# Fitting a minibinder to an acyl-CoA thioesterase

The surface covered here combines an exposed strand edge, a neighboring helical face rich in aromatic side chains, and nearby loops. It belongs to an acyl-CoA thioesterase from a candidate division Zixibacteria bacterium, and the binder is a 70-residue miniprotein.

Target sequence: MYELDINIKLHETDAAGVLFFGNYFKLAHDTYEQYMQSIGFDFRYIIDKASYLILIVHAESDFHKPVYVGDAVRVTMSVEKIRHTSFELVYYVSHKNSQQEGNHFQSLPEGEYNVATVKTVHVVVDKESGKPTSLPDQLKAELEKLIQPA

Starting binder: GVKPEPGEFVFKVPIKDLDDGPEFKEFDPSVEVVVRFSYPFFDADDPEVRKRIYEELEETARWILRNFVQ

Predicted starting complex, target first:
């Protein structure tokens, strides 16, 4: 899995200091972008050099708990499925130190709690024909390393 | 195909309907955004709450397209 730690900023929250639920997709996207850069498929390369682009055609989230301004969260990304022209990513958004209620620091190894699950579906599209096309071999090989363990 | 469930909200828009969206031959993709709440954080039957949720879903769909398509 690939991980990113994020501190929630005021401008990402509503008047009550709660993270706008649309911004969970931005947290997931930041993680995905950093991952793709780390494996040589950064978005600048795709825009400028690749014969393909990658569309997100579906994004979904399950919200379990609110997240507030100033919270430290961890986004954990894994690959759920790899298909011929598409792949599916799953993200878990967790509090890093969320067991302040009841003072459970000693009983919690890392103090992380899953507050949201995000899933996205990505389709590789040939820029010239505009049709779905096979994943590049190197991208597929890297994504295979992130498949969720059974 | 997203199945509606209690506390589930769905917004779907054809990519061709978005500004600066690419045109595709014989491929008409959409962006679909779905959010689910495990239990009520709010009154899901309140029309103003529902309106705000759908507005945010639309913004999310447009943001997704602008950040992944050239």
């Amino acid at each position: 899995m690939y991980e990113l730690d994020i501190n929630i900023k005021l401008h990402e929250t509503d008047a009550a200091g709660v993270l706008f639920f649309g911004n969970y997709f931005k947290l997931a996207h930041d993680t995905y972008e950093q991952y793709m850069q780390s494996i040589g498929f950064d978005f600048r390369y795709i825009i400028d050099k690749a014969s393909y682009l990658i569309l997100i055609v579906h994004a979904e989230s399950d919200f379990h708990k609110p997240v507030y301004v100033g919270d430290a969260v961890r986004v954990t990304m894994s690959v759920e499925k790899i298909r011929h022209t598409s792949f599916e990513l799953v993200y878990y958004v967790s509090h890093k130190n969320s067991q302040q209620e009841g003072n459970h620091f000693q009983s919690l190894p890392e103090g992380e709690y899953n507050v949201a699950t995000v899933k996205t579906v990505h389709v590789v599209v040939d820029k010239e024909s505009g049709k779905p096309t096979s994943l590049p071999d190197q991208l597929k090989a890297e994504l295979e390393k992130l498949i969720q363990p059974a | 195909g997203v199945k509606p469930e209690p506390g589930e909200f769905v917004f779907k828009v054809p990519i061709k309907d978005l500004d600066d969206g690419p045109e595709f031959k014989e491929f008409d993709p959409s962006v679909e955004v779905v959010v689910r709440f495990s239990y009520p954080f709010f009154d899901a039957d309140d029309p103003e709450v529902r309106k705000r949720i759908y507005e945010e879903l639309e913004e999310t769909a447009r943001w997704i397209l602008r950040n992944f398509v050239q």

All structures and binding changes here are computed predictions, not measurements. Each variant edits the running best, initially the starting binder, and is compared with it.

## The pairing strand

Problem: What is the predicted binding consequence of F24R+V33A+R36M?

Solution: Decline, a large one, with no reliable placement of the binder. Originally, loop residue Phe24 touches target Val125 and Gly130, strand residue Val33 meets target Phe25, and Arg36 forms salt bridges with target Glu60 and Asp62. Methionine cannot replace that charge, but any of the edits could be responsible.

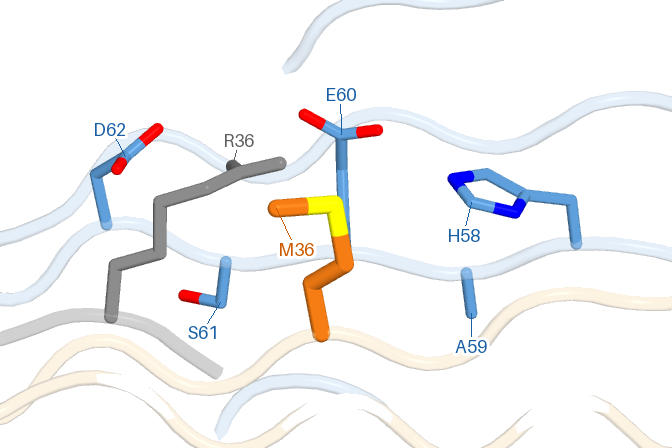
R36M, laid onto the earlier pose beside target His58 through Asp62, with the old side chain gray, the new one orange and target residues blue. Throughout, dashed lines are the polar contacts of just the one model drawn; the text goes by what most predictions agree on, which may be fewer bonds.

Problem: Would E32P hurt the binder's modelled grip?

Solution: Yes, severely, leaving its position uncertain. Binder Glu32 pairs its backbone with target Val57 and Ala59 and hydrogen-bonds to His58. Proline lacks both a backbone NH and a polar side chain, so it probably disrupts both interactions.

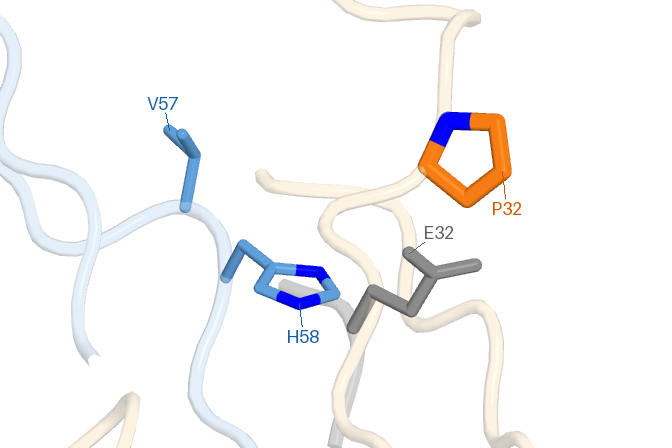
E32P, laid onto the earlier pose near target Val57 and His58.

## The flanking loops

Problem: Is the binder improved by F27Y+F41Y+F42Y?

Solution: It appears so in the prediction, and this becomes the running best. Each loop ring gains a hydroxyl. Tyr27 keeps target Pro132 and adds Val125, Tyr41 trades target Phe63, Lys65 and Pro66 for Val18, and position 42 still has no lasting partner. No single edit can take the credit.

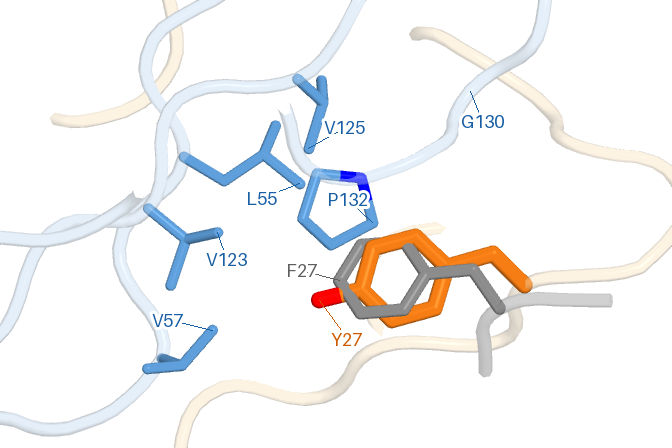
F27Y among target Leu55, Val57, Val123, Val125, Gly130 and Pro132.

Problem: What verdict describes the predicted effect of P22K?

Solution: Decline. Either residue in this binder loop touches target Leu53, so the contacts offer no explanation. Proline's rigidity may help shape the loop.

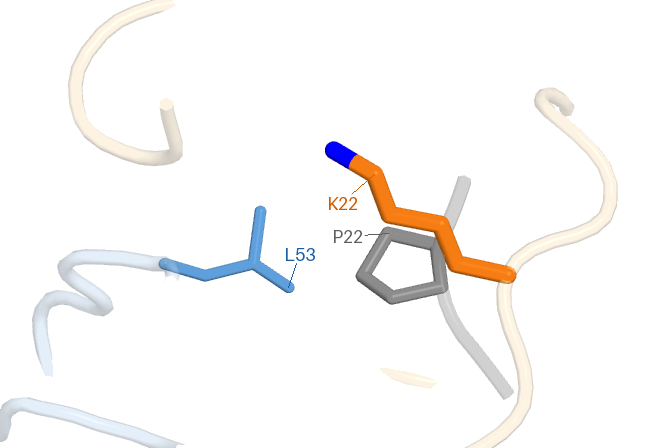
P22K beside target Leu53.

Problem: Would F24V weaken predicted binding?

Solution: Yes, greatly. Binder Phe24 lies against target Leu53, Leu55, Val125 and Gly130, whereas valine only grazes Leu55 and Gly130. It seems too short to cover this hydrophobic patch.

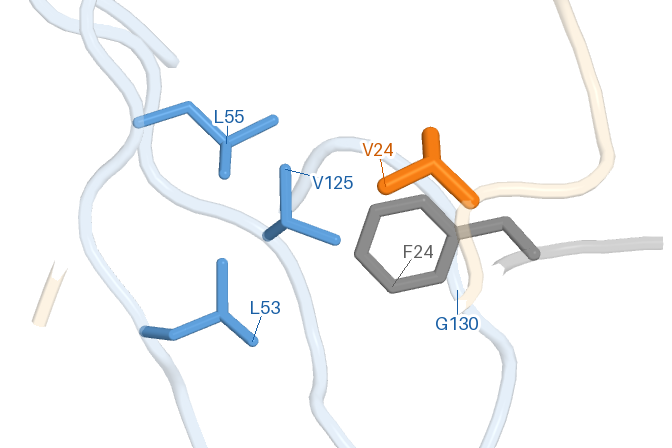
F24V near target Leu53, Leu55, Val125 and Gly130.

Problem: Does A44F improve the binder?

Solution: The prediction says so, and the edit joins the running best. Neither residue at this loop position holds a target contact, while binder Phe24 loses target Leu53 and Tyr27 loses Val125. The contacts do not explain the gain, which may arise within the binder.

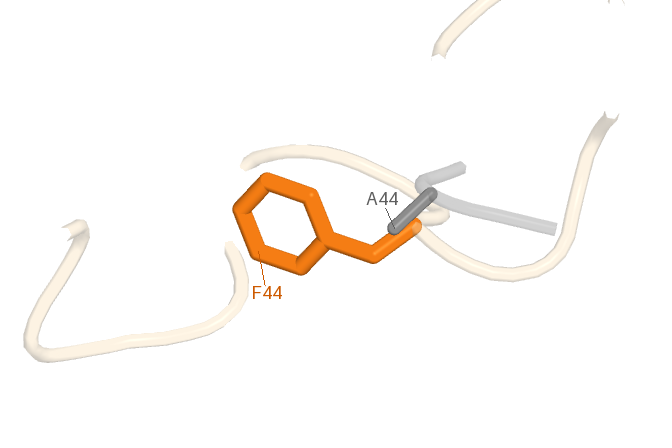
A44F, with no target residue close enough to draw.

Problem: Sum up the expected binding consequence of K3S+S38P+Y39P.

Solution: Decline, and a steep one. Binder position 3 stays off the interface. Just past the strand, Pro38 touches target Phe63 and His64 but lacks the hydrogen bonds Ser38 makes to them. Pro39 gives up Tyr39's contacts along target Phe63 through Pro66, including hydrogen bonds to the backbone. The prolines are the likely cause, though neither is tested alone.

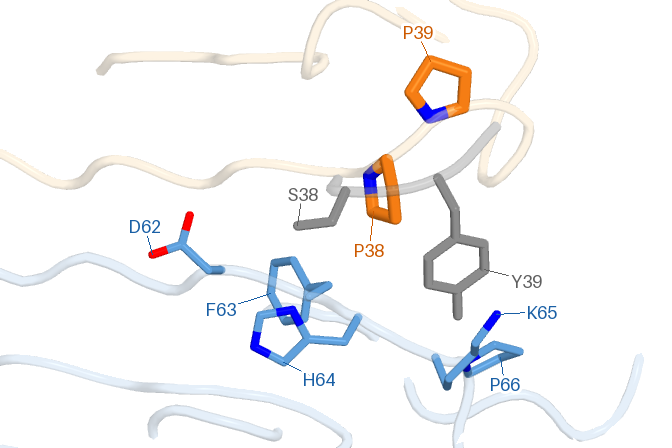
S38P and Y39P beside target Asp62 through Pro66.

## The helix, its tail and the loop beside the strand

Problem: Would V34I+R52K+Q70L loosen the modelled grip?

Solution: Yes. Binder Ile34 keeps its strand pairing with target Ala59 and Ser61, and helix position 52 has no stable partner either way. At the tail, Gln70 nestles against target Phe43, Ile46 and Ile47 and pairs its backbone with Ile54, while leucine only brushes Ile47, Leu53 and Lys127. Losing that anchor is a plausible cause.

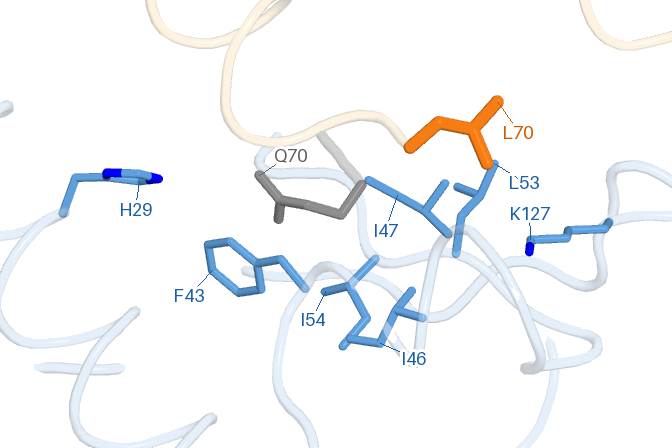
Q70L near target Phe43, Ile46, Ile47, Leu53, Ile54 and Lys127.

Problem: Is P29M an improvement?

Solution: It appears not; predicted binding worsens. Binder Pro29 rests on target Leu55, but methionine reaches Val125 instead. Binder Ile15, Pro22 and Phe24 also lose contacts, suggesting that the flexible replacement rearranges the loop.

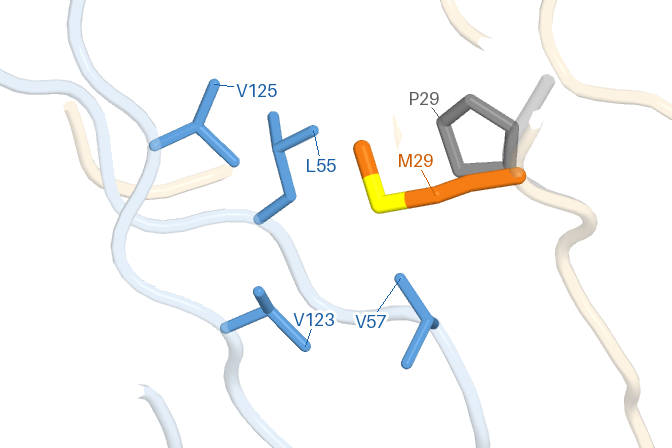
P29M near target Leu55, Val57, Val123 and Val125.

Problem: What predicted change in binding follows F68W?

Solution: None, roughly, so Phe68 stays. This binder helix residue sits among target His29, Tyr32, Ile56 and His122. Tryptophan keeps these and adds Ala28 and Thr120, but binder Gln70 loses its backbone bond to target Ile54. The gain and loss may cancel.

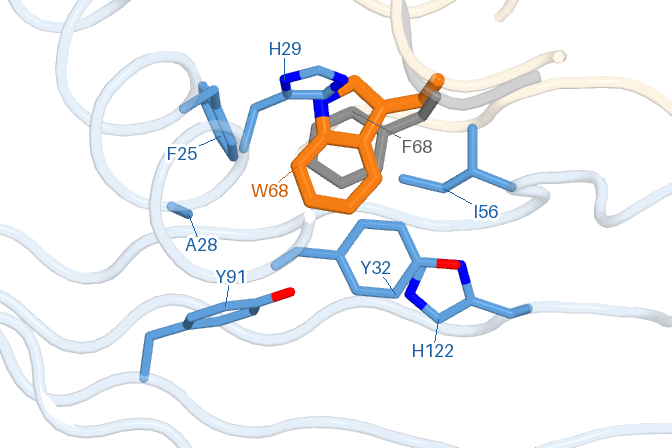
F68W among target Ala28, His29, Tyr32, Ile56 and His122.

Problem: Would E56A+T60N+F68I hurt predicted binding?

Solution: Yes, badly. Along the binder helix, Ala56 retains target Phe20 and Phe21. Asn60 exchanges threonine's packing against target Gly22 and Phe25 for a hydrogen bond to the Gly22 backbone. Ile68 leaves the phenylalanine's pocket for target Phe43. Lost nonpolar packing probably matters, though the edits cannot be separated.

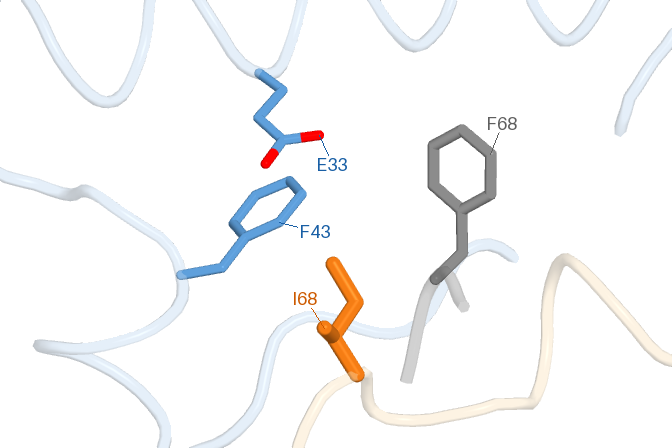
F68I near target Glu33 and Phe43, with the old binder laid onto the new pose.

## Across the strand and its borders

Problem: Is the binder better with S38P+Y39P+V69A?

Solution: It appears not; modelled binding falls sharply. Binder Pro38 again loses the hydrogen bonds to target Phe63 and His64, and Pro39 disengages. In the tail, Ala69 loses valine's contact with target Leu55. This repeat strengthens the suspicion against the proline pair.

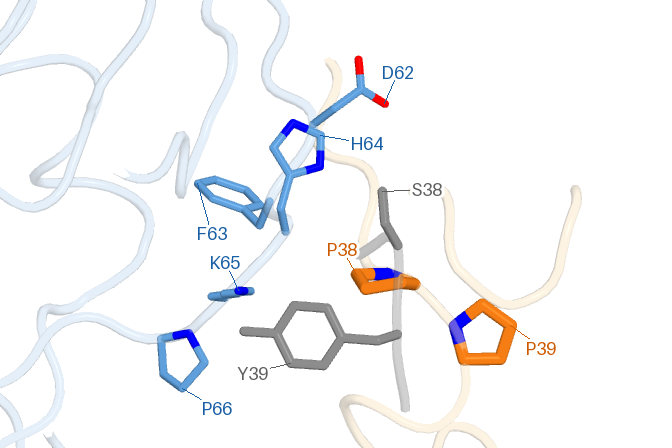
S38P and Y39P alongside target Asp62 through Pro66.

Problem: Give a verdict on the expected effect of I15R+I53L+F68W.

Solution: Decline, by a wide margin. Binder loop residue Arg15 keeps target Leu55 and adds a hydrogen bond to the Ile56 backbone. Helix residue Leu53 keeps target Phe21, and Trp68 extends its pocket contacts to target Ala28, Tyr91 and Thr120. The contacts do not explain the drop. Since F68W alone is about neutral, suspicion falls on the other edits or the combination.

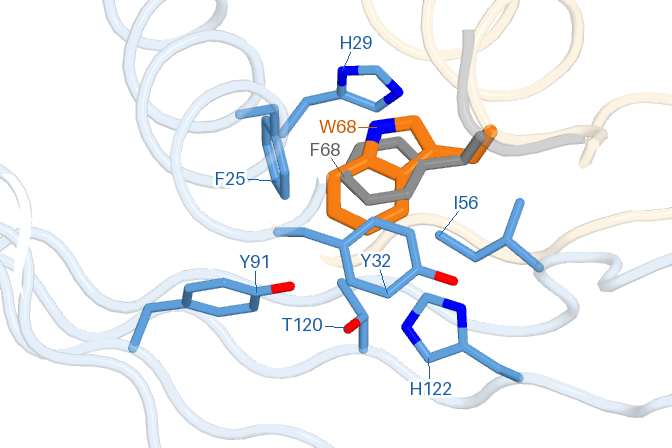
F68W surrounded by target His29, Tyr32, Ile56, Tyr91, Thr120 and His122.

Problem: Would E32L+F68Y+Q70M weaken the computed grip?

Solution: Yes, considerably. Binder Leu32 keeps the strand pairing but loses the hydrogen bond to target His58. Tyr68 moves from the pocket to target Leu55, perhaps because its hydroxyl fits poorly inside, and Met70 loses the tail's anchor. Each loss could contribute.

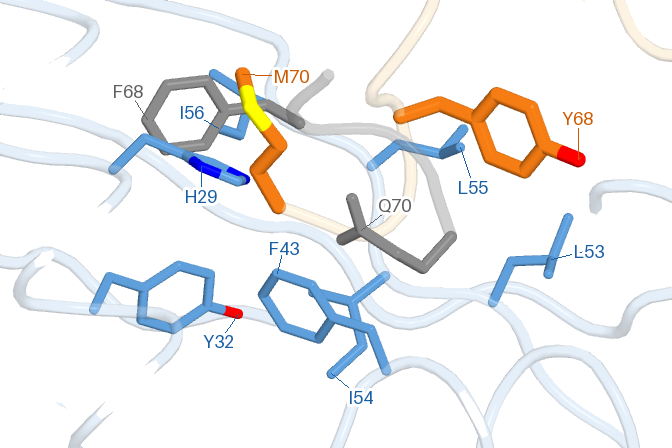
F68Y and Q70M near target His29, Tyr32, Phe43 and Leu53 through Ile56.

Problem: Does F24Y make a better binder?

Solution: It appears not; predicted binding weakens. Binder Phe24 covers target Leu55, Val125 and Gly130, while tyrosine only skims Gly130. Together with the valine result, this suggests the patch prefers a ring that is both large and nonpolar.

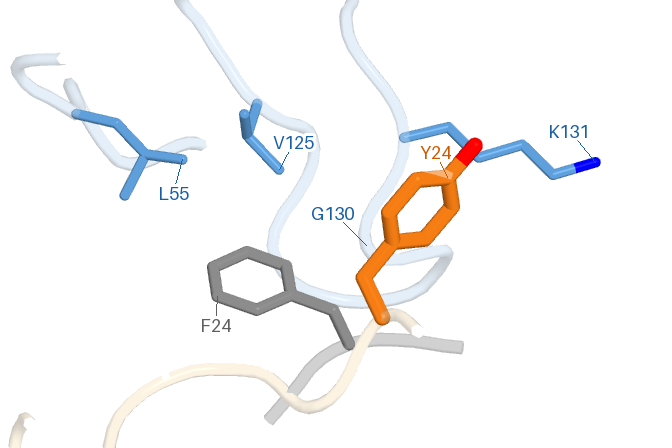
F24Y near target Leu55, Val125, Gly130 and Lys131.

Problem: What is the predicted binding consequence of E32V?

Solution: Decline, a large one. Binder Val32 preserves the backbone pairing with target Val57 and Ala59 and still touches His58, but cannot hydrogen-bond to it. Proline and leucine also lack that ability, so glutamate's polar tip probably matters beyond the strand pairing.

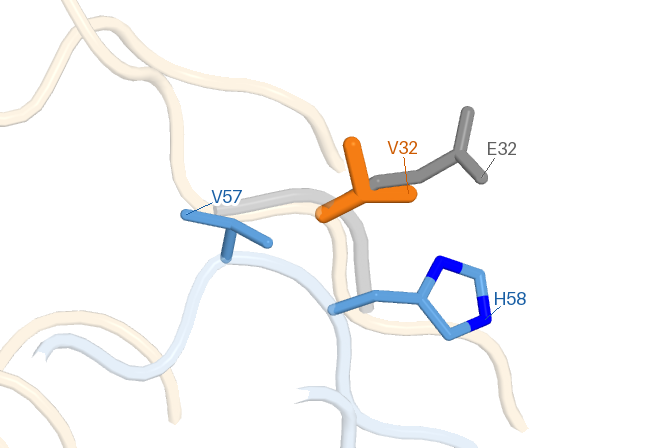
E32V beside target Val57 and His58.

## What the target wants

The overall best design carries F27Y+F41Y+F42Y+A44F. It is predicted to bind far better than the start, with a confidently modelled interface.

Final binder: GVKPEPGEFVFKVPIKDLDDGPEFKEYDPSVEVVVRFSYPYYDFDDPEVRKRIYEELEETARWILRNFVQ

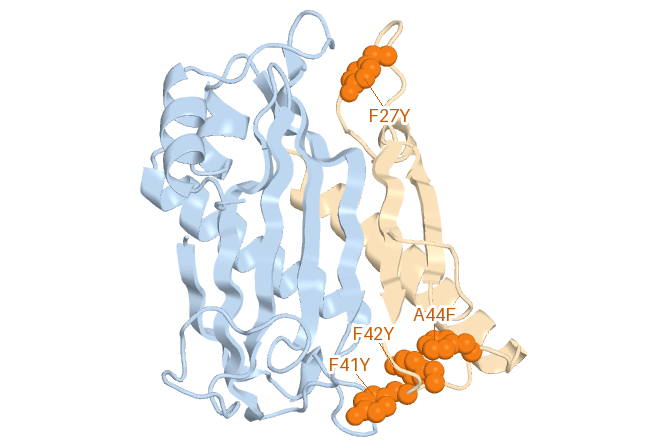
The whole final complex, with the target pale blue, the binder pale orange and side chains that differ from the start as orange spheres.

The predictions favor a binder strand paired along target Val57 through Phe63, with Glu32 hydrogen-bonding to target His58 and Arg36 facing target Glu60 and Asp62. Just beyond it, they favor keeping binder Ser38 and Tyr39 and their hydrogen bonds.

Hydrophobic contacts flank this strand. The preferred binder covers target Leu55 and Val125 with Phe24, supported by Pro22 and Pro29, and lays its helix over target Phe21 and Phe25. Binder position 68 takes phenylalanine or tryptophan in the pocket by target His29 and Tyr32, and Gln70 holds the tail near target Ile47. Tyrosines at binder positions 27, 41 and 42 are favored as a group, as is Phe44, for reasons the contacts leave unclear.

The predictions argue against proline at binder position 32 or at 38 and 39 together, a nonpolar replacement for Glu32, a smaller or more polar residue at 24, and lysine or methionine in place of the loop prolines at 22 and 29, respectively. Extra contacts alone do not guarantee better predicted binding.